# Nanobody variants against ClpS

The target was the ATP-dependent Clp protease adaptor protein ClpS: MKITYFCIMSVQTQEETYSLEEILAAAKSSNRLILWNDETNTFDHVIECLMKHLQYTEKQAEQIAWKVHTEGKCAILEGSFTEMEVYRKIFKSEGLTVSVE

The starting nanobody, numbered sequentially along its chain, was: QVQLVESGGGMVQPGGSLRLSCAASGFTLSKYNMSWVRRAPGKGPEWVSTITRRSGTTYYADSVKGRFTISRDNAKNTLYLQMNSLKPEDTALYYCARLDSQLSPSGAYDHWGQGTQVTVSS

The two are predicted to dock like this:
């Protein structure tokens, strides 16, 4: 559900009287997995990892790789911290430079 | 051995058109991201356009968007730049450049040709 990760604000609140601090904490649970450029990985390796692990099409993955090449980084997934940490470890194990923000 | 040979430059008046060609040899053009880069007198290189290898997606510098079109003919192993509505600021030496396979921009182009001169003046 790649579109779901980019299009849905999935903050779940329980009651109308939540404090500002609780609302801000829930909003901070929305996290992005950031792919960074580096000196060791090829375009093809990045493209193949994006297709394999995140189910991007070849065109989408190539566009992401081009953005990382030209702009230095690209957000590739959004969601809970726990989900982003799972994918951060996967992409790190492929030799890619990633962070959760 | 890798060679890139640009051609099709010349002198044109403002508003004119030129089509640049870049004949590639020693490698298969469609296996690389390919770019046009230009160098105006006394200035550093300026990226103009790129066509990506896998999907053939095209990208353009803002200064040329809507006027220039990058394309390739894989059967002829040739890259093209169609330049329309030319302006004096398009005057430059135009290079066809092969992008390094590495993601990082720090060694971006590993091969380019001698360039072809485009001069736009009234």
């Amino acid at each position: 559900m790649k579109i779901t990760y980019f299009c849905i604000m999935s903050v779940q609140t329980q009651e109308e009287t939540y404090s500002l601090e609780e609302i801000l904490a829930a909003a901070k649970s929305s996290n992005r997995l950031i792919l960074w450029n580096d000196e060791t990985n090829t375009f093809d390796h990045v493209i193949e990892c994006l297709m394999k692990h995140l189910q991007y099409t070849e065109k989408q993955a190539e566009q992401i790789a081009w953005k990382v090449h030209t702009e230095g980084k690209c957000a590739i997934l959004e969601g809970s911290f726990t989900e982003m940490e799972v994918y951060r470890k996967i992409f790190k194990s492929e030799g890619l430079t990633v962070s959760v923000e | 051995q890798v060679q890139l040979v640009e051609s099709g430059g010349g002198m044109v008046q403002p508003g004119g058109s030129l089509r640049l060609s870049c004949a590639a040899s020693g490698f298969t053009l469609s296996k690389y991201n390919m770019s046009w880069v230009r160098r105006a007198p006394g200035k550093g290189p300026e990226w103009v356009s790129t066509i990506t290898r896998r999907s053939g997606t095209t990208y353009y510098a803002d200064s040329v968007k809507g006027r220039f079109t990058i394309s390739r003919d894989n059967a002829k192993n040739t890259l093209y730049l169609q330049m329309n509505s030319l302006k004096p600021e398009d005057t430059a030496l135009y290079y066809c450049a092969r992008l390094d396979s590495q993601l990082s921009p720090s060694g971006a182009y590993d091969h380019w040709g001698q360039g072809t001169q485009v001069t736009v003046s009234s």

All structures here were computed, and every outcome reflects a prediction about the interface rather than a measured affinity.

## Tyr59Phe + Pro105Val

Predicted affinity was lower with Tyr59Phe + Pro105Val than with the starting nanobody, which remained the baseline. The binder's Tyr59, in CDR2, had rested against target Trp66, and Pro105, in CDR3, against target Asn37. The variant could not be placed reliably on ClpS. Losing the tyrosine hydroxyl or the rigidity of proline may have been responsible.

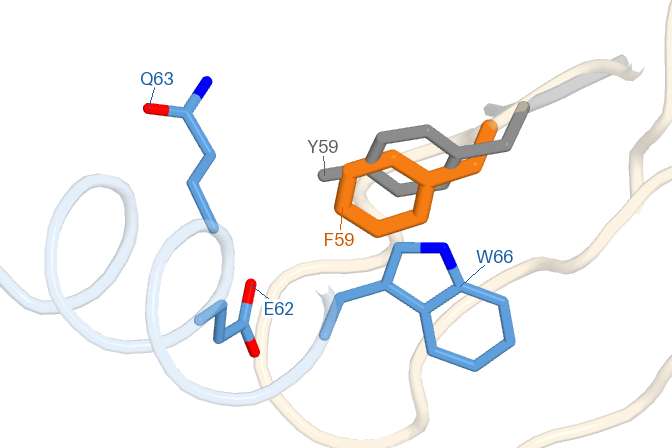
Tyr59Phe near target Glu62, Gln63 and Trp66, with the old side chain in gray, the new one in orange and target residues in blue. Dashes in these pictures mark polar contacts in a single prediction; some don't hold up in repeat predictions, and the text doesn't count them.

## Ser55Tyr + Ser104Asp

Computed binding went down sharply with Ser55Tyr + Ser104Asp. In CDR2, Ser55 had hydrogen-bonded to target Glu62, while Ser104 in CDR3 had bonded to target Glu39 and the backbone of Asp38. No dependable binding mode emerged. Tyrosine may have crowded the first site, or aspartate may have been repelled by the acidic second one.

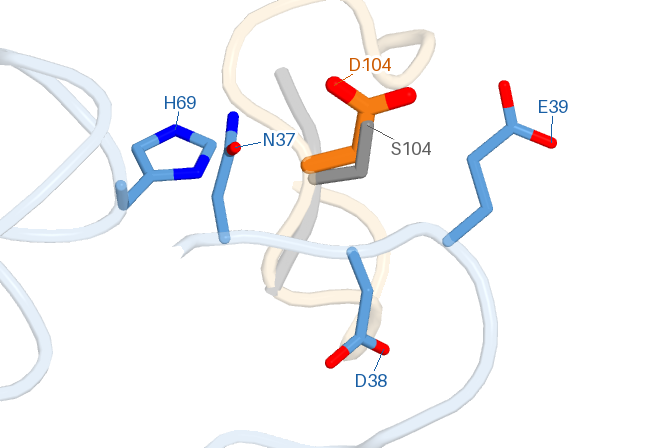
Ser104Asp beside target Asn37, Asp38, Glu39 and His69.

## Asp100Pro

Asp100Pro was predicted to be strongly deleterious. This CDR3 aspartate had only grazed target Phe43, yet replacing it left the whole complex uncertain. Direct contacts did not explain the loss, though proline restricts the backbone and might have altered the loop's shape.

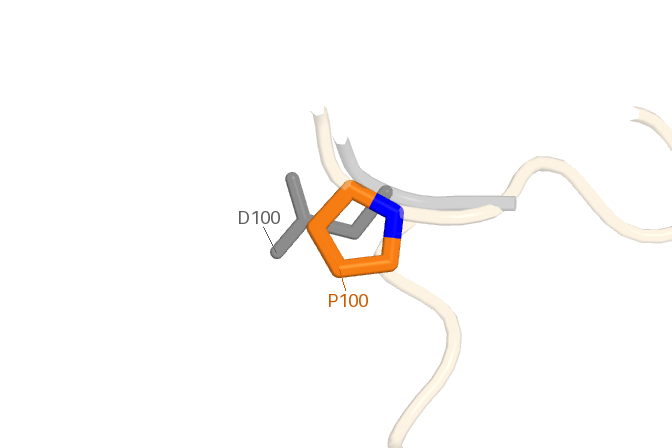
Asp100Pro, with no target residue close enough to be drawn.

## Tyr59Met

The Tyr59Met variant was expected to be a much weaker binder. It replaced the aromatic ring lying against target Trp66 with a flexible chain, and the model no longer settled on a trustworthy arrangement. Methionine was probably a poor match for the broad, flat face of tryptophan.

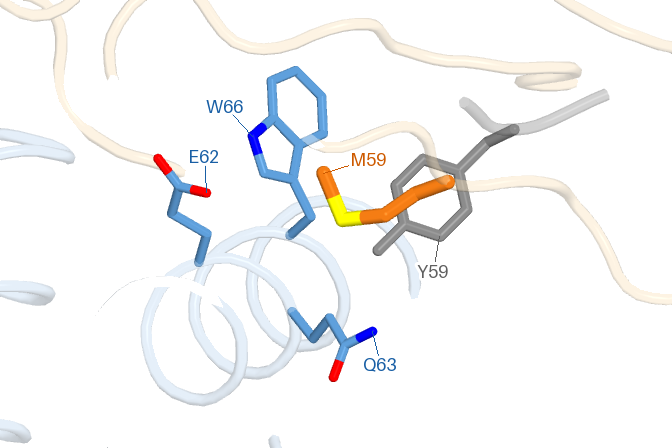
Tyr59Met alongside target Glu62, Gln63 and Trp66.

## Ser104His

Ser104His was predicted to be neutral and was not kept. The serine's contacts with target Asp38 and Glu39 gave way to backbone-mediated hydrogen bonds with Asn37 and His69, and binder Leu103 gained contact with target His69. The new interactions apparently made up for the old ones.

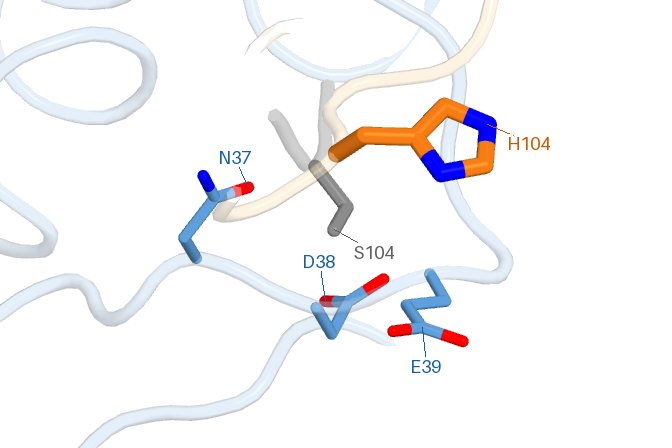
Ser104His next to target Asn37, Asp38 and Glu39.

## Arg53Ser

Predicted affinity was higher with Arg53Ser, which became the baseline. This CDR2 position traded a salt bridge with target Asp44 for a backbone hydrogen bond with Glu62. Farther away, binder Ser104 lost its contacts with target Glu39 and gained a backbone hydrogen bond with His69.

The salt bridge may have been dispensable because the binder's neighboring Arg54 already paired with Asp44. A smaller residue could also have let CDR2 sit more comfortably against the target helix.

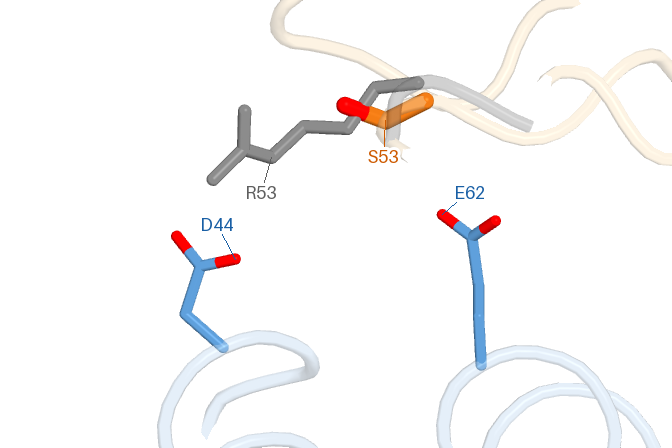
Arg53Ser with target Asp44 and Glu62.

## Ser55Thr + Gly107Ile

Ser55Thr + Gly107Ile was expected to hurt and was dropped. Threonine preserved the hydrogen bonds to target Glu62 and added packing against Glu58 and Glu62, although binder Arg54 lost its own packing against Glu62. In CDR3, Gly107 had brushed target His69, whereas isoleucine found no lasting contact. The loop may have needed glycine's flexibility, but the pair did not isolate a cause.

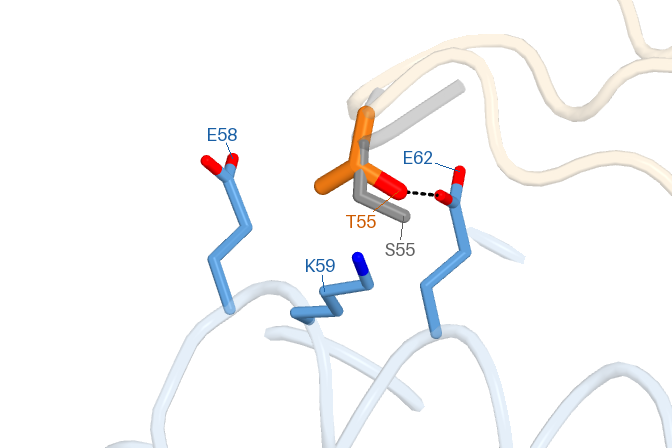
Ser55Thr among target Glu58, Lys59 and Glu62.

## Asp100Pro on the Ser53 baseline

Computed binding went up when Asp100Pro was added to the Ser53 baseline, and the mutation was carried forward. Like aspartate, proline made only marginal contact with target Phe43, and binder Pro105 lost its contact with target Asn37, so the contacts did not account for the gain.

The same mutation had been strongly unfavorable while position 53 was arginine. Perhaps proline stiffened CDR3 in a shape that fitted only once CDR2 had changed.

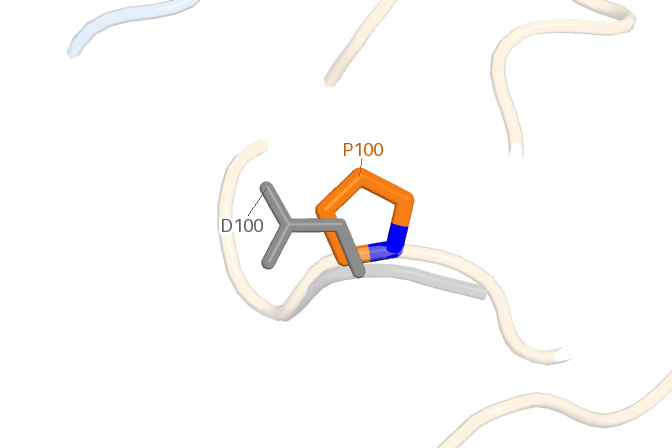
Asp100Pro in close-up, with no target residue near enough to show.

## Arg54Ile + Leu99Gly

Predicted affinity was far lower with Arg54Ile + Leu99Gly. Arg54 had formed salt bridges with target Asp44, Glu48 and Glu58, while Leu99 in CDR3 had leaned against target Trp66 and His69. The variant gave no reliable complex. It removed both a complementary charge and a hydrophobic side chain, and either could have mattered.

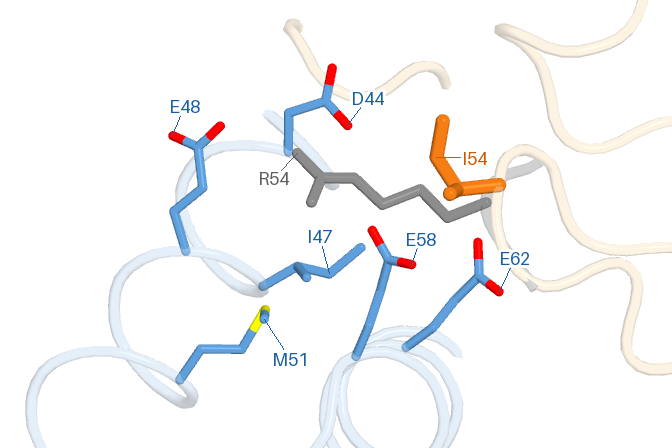
Arg54Ile laid onto the earlier design's pose, near target Asp44, Ile47, Glu48, Met51, Glu58 and Glu62.

## Ser55Thr + Thr57Gln

Ser55Thr + Thr57Gln was predicted to be beneficial, and both mutations joined the baseline. Thr55 retained the hydrogen bonds to target Glu62 and added contact with Glu58. Nearby in CDR2, Thr57 had scarcely reached target Lys59 and Gln63. Glutamine lay against both, hydrogen-bonding to Gln63 and to the Lys59 backbone.

Its longer polar side chain plausibly bridged a gap that threonine could not, although neither mutation was tested alone.

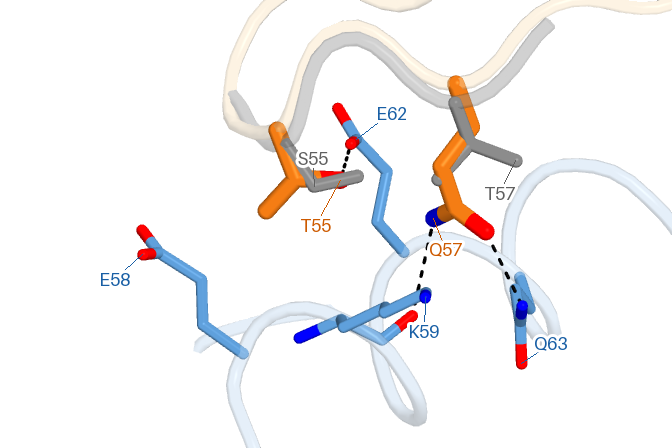
Ser55Thr + Thr57Gln with target Glu58, Lys59, Glu62 and Gln63.

## Asn33Phe + Leu103Asn

Asn33Phe + Leu103Asn was expected to hurt badly. Leu103 had nestled among target Asn37, Thr42, Phe43, Val46 and Val68, with its backbone bonded to that of Asn41. Asparagine gave these up for contacts with target Glu39 and His69, and binder Ser101 lost its backbone bond to target Phe43.

In CDR1, Phe33 pressed against target Phe43, Ile47 and Trp66, where asparagine had been peripheral, but binder Leu99 lost contact with Trp66. Both a polar residue at a largely hydrophobic site and crowding from the new ring could have contributed.

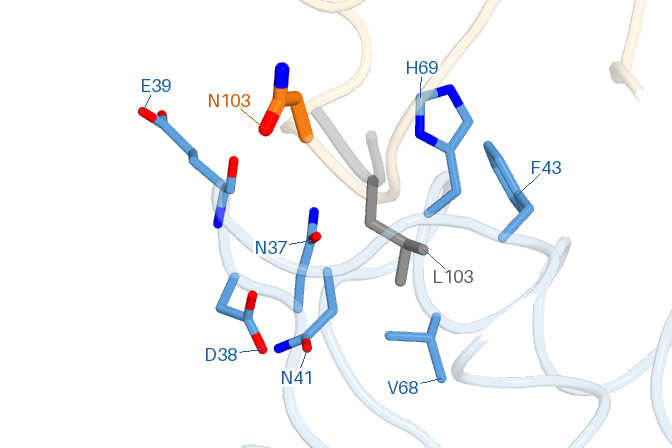
Leu103Asn with target residues including Glu39, Asn41, Phe43, Val68 and His69.

## Arg54Tyr

Computed binding went down steeply with Arg54Tyr. Tyrosine still lay against target Asp44, Ile47, Glu58 and Glu62, but the salt bridges disappeared, as did the backbone bond between binder Ser53 and target Glu62. This single mutation suggested that filling the space was not enough, and that the acidic patch called for a positive charge.

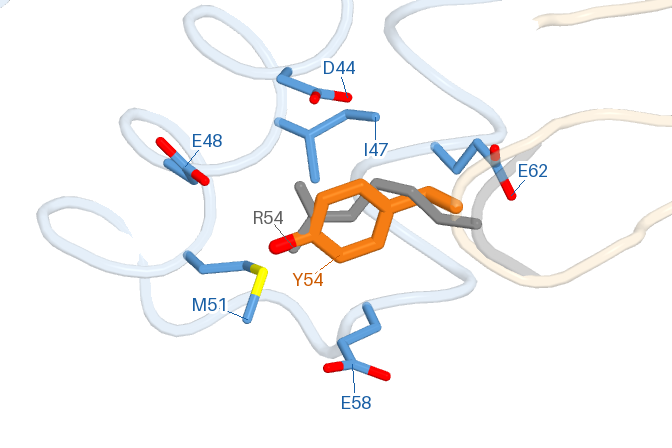
Arg54Tyr amid target Asp44, Ile47, Glu48, Met51, Glu58 and Glu62.

## Thr52Leu + Tyr59Phe

The Thr52Leu + Tyr59Phe variant was expected to be a weaker binder. In CDR2, Leu52 touched target Glu62 and Trp66 but could not replace threonine's hydrogen bond to Glu62. Binder Ser53 also lost its bond to that glutamate, although Gln57 gained one, and Phe59 stayed against target Trp66. Each mutation removed a hydroxyl, and either loss might have been costly.

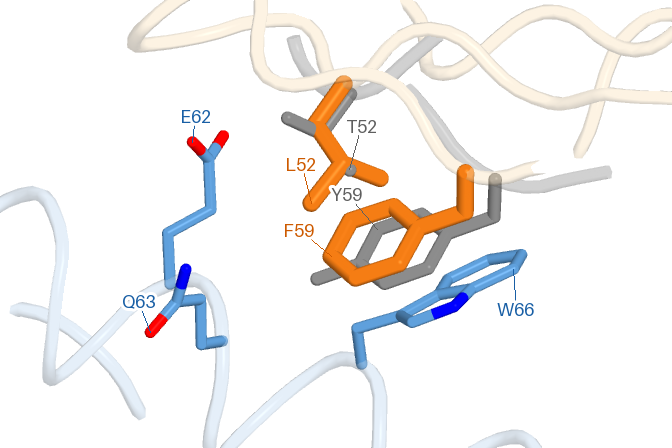
Thr52Leu + Tyr59Phe beside target Glu62, Gln63 and Trp66.

## Ser104Pro

Ser104Pro was predicted to be highly deleterious. Serine had made a backbone hydrogen bond with target His69, and with proline the nanobody's placement became uncertain. Histidine had been tolerated here on the starting baseline, so the likelier problem was proline's constrained backbone and missing amide hydrogen, rather than the loss of serine's side chain.

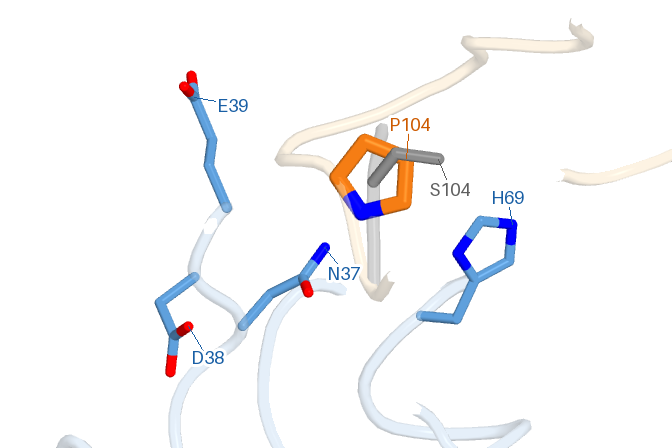
Ser104Pro near target Asn37, Asp38, Glu39 and His69.

## Gly56Lys + Tyr59Trp

With Gly56Lys + Tyr59Trp, predicted affinity was much lower. Lysine, like the CDR2 glycine it replaced, only skimmed target Glu62. Tryptophan kept contact with target Trp66 and reached Gln63. Around target Glu62, binder Thr55 and Gln57 gained contacts while Ser53 lost its bond. These shifts did not clearly explain so large a drop, though losing glycine or enlarging the ring may have strained the loop.

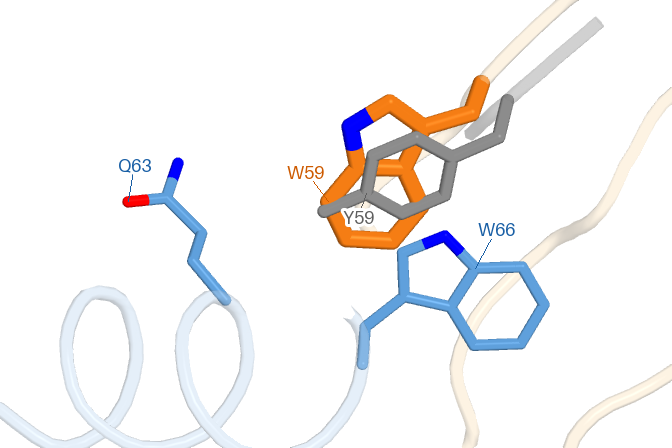
Tyr59Trp with target Gln63 and Trp66.

## Tyr59Ile

Tyr59Ile was expected to hurt considerably. Isoleucine still met target Trp66, and the only contact lost was between binder Leu103 and target Val46. Together with the methionine variant, this suggested that hydrophobicity alone was insufficient at position 59 and that tyrosine's flat ring, perhaps with its hydroxyl, fitted better.

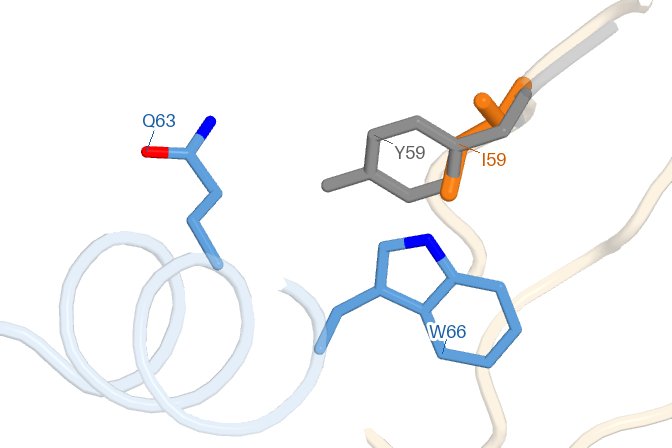
Tyr59Ile next to target Gln63 and Trp66.

## Leu103Asp

Leu103Asp sent computed binding down sharply. Leucine had occupied the site lined by target Phe43, Val46 and Val68, and the aspartate variant had no convincing docked structure. Burying a carboxylate among nonpolar side chains is costly, and the acidic target loop nearby probably made it less welcome still.

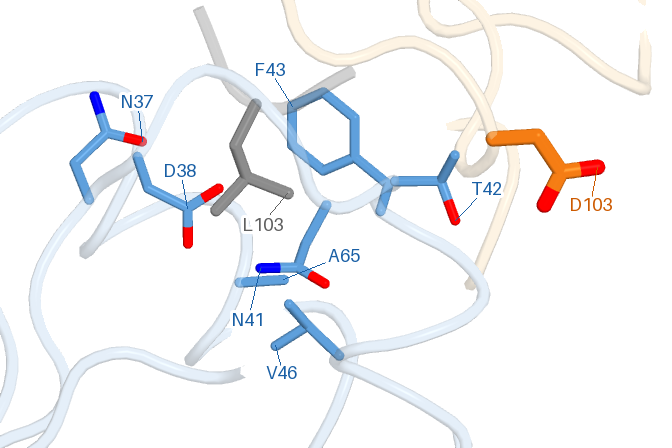
Leu103Asp laid onto the earlier design's pose, with target residues including Asn37, Asn41, Thr42, Phe43 and Val46.

## Asn33Leu + Ser101Phe

Asn33Leu + Ser101Phe was predicted to be deleterious. Leu33 made firmer contact with target Phe43 and Trp66, while Phe101 in CDR3 merely preserved the backbone bond to Phe43. Binder Trp47 and Leu103 gained contacts with target Trp66 and His69, respectively, but Leu99 lost Trp66, as it had in the Phe33 variant. A bulkier hydrophobic residue at position 33 may have competed with Leu99, though Phe101 could also have been at fault.

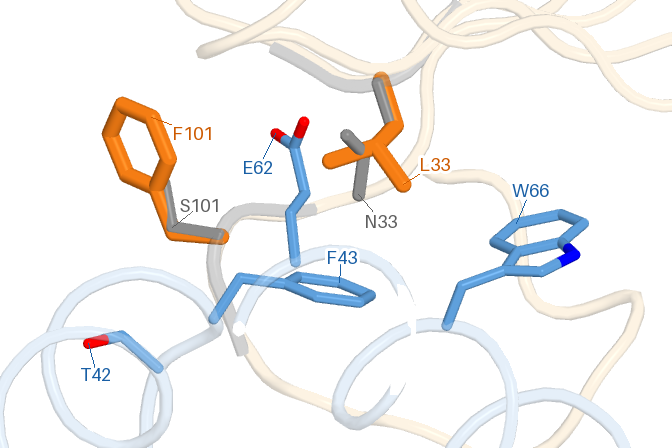
Asn33Leu + Ser101Phe near target Thr42, Phe43, Glu62 and Trp66.

## Asn33His

Predicted affinity was lower with Asn33His, leaving the baseline unchanged. Histidine pressed against target Phe43, Glu62 and Trp66, which asparagine had only brushed, and binder Arg54 gained packing against Glu62. The added contacts did not explain the decline, but the ring may have been too large for this spot.

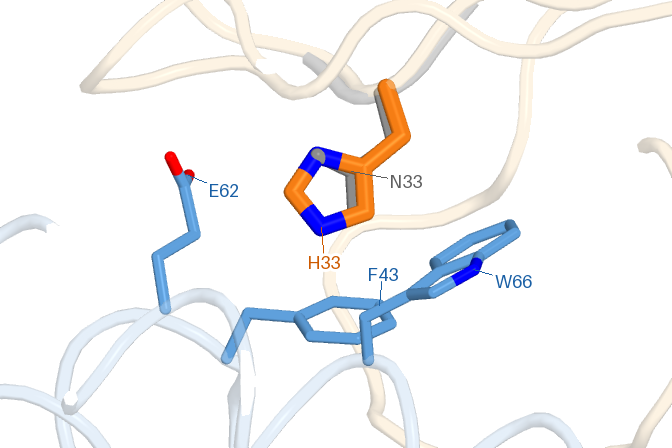
Asn33His among target Phe43, Glu62 and Trp66.

## The final design and what ClpS wants from a binder

The best design carried Arg53Ser + Ser55Thr + Thr57Gln + Asp100Pro. It was expected to be a much stronger binder than the starting nanobody, with moderate confidence in its modelled interface.

Its sequence was: QVQLVESGGGMVQPGGSLRLSCAASGFTLSKYNMSWVRRAPGKGPEWVSTITSRTGQTYYADSVKGRFTISRDNAKNTLYLQMNSLKPEDTALYYCARLPSQLSPSGAYDHWGQGTQVTVSS

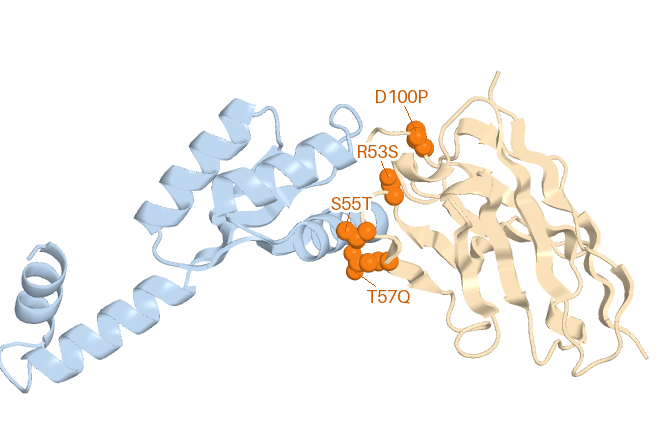
The whole final complex, with ClpS in pale blue, the nanobody in pale orange and the side chains that differ from the start as orange spheres.

Against the target's acidic helical surface, the predictions favored a polar CDR2. Binder Arg54 supplied the positive charge for target Asp44, Glu48 and Glu58. Small polar residues at positions 52, 53 and 55 hydrogen-bonded with target Glu62, and a longer glutamine at 57 reached target Lys59 and Gln63.

The favored hydrophobic contacts put binder Leu103 among target Phe43, Val46 and Val68, and binder Thr50, Tyr59 and Leu99 around target Trp66. CDR3 also held on through backbone hydrogen bonds at positions 101, 103 and 104, so its shape probably mattered too. Proline at 100 was favored with Ser53, but not with Arg53.

The predictions argued against losing the charge at binder position 54, replacing Tyr59, putting a polar or charged residue at 103, introducing proline at 104 or enlarging Asn33. Extra contacts alone were no guarantee of higher predicted affinity: the favored side chains matched the charge, polarity and available space of the target surface they faced.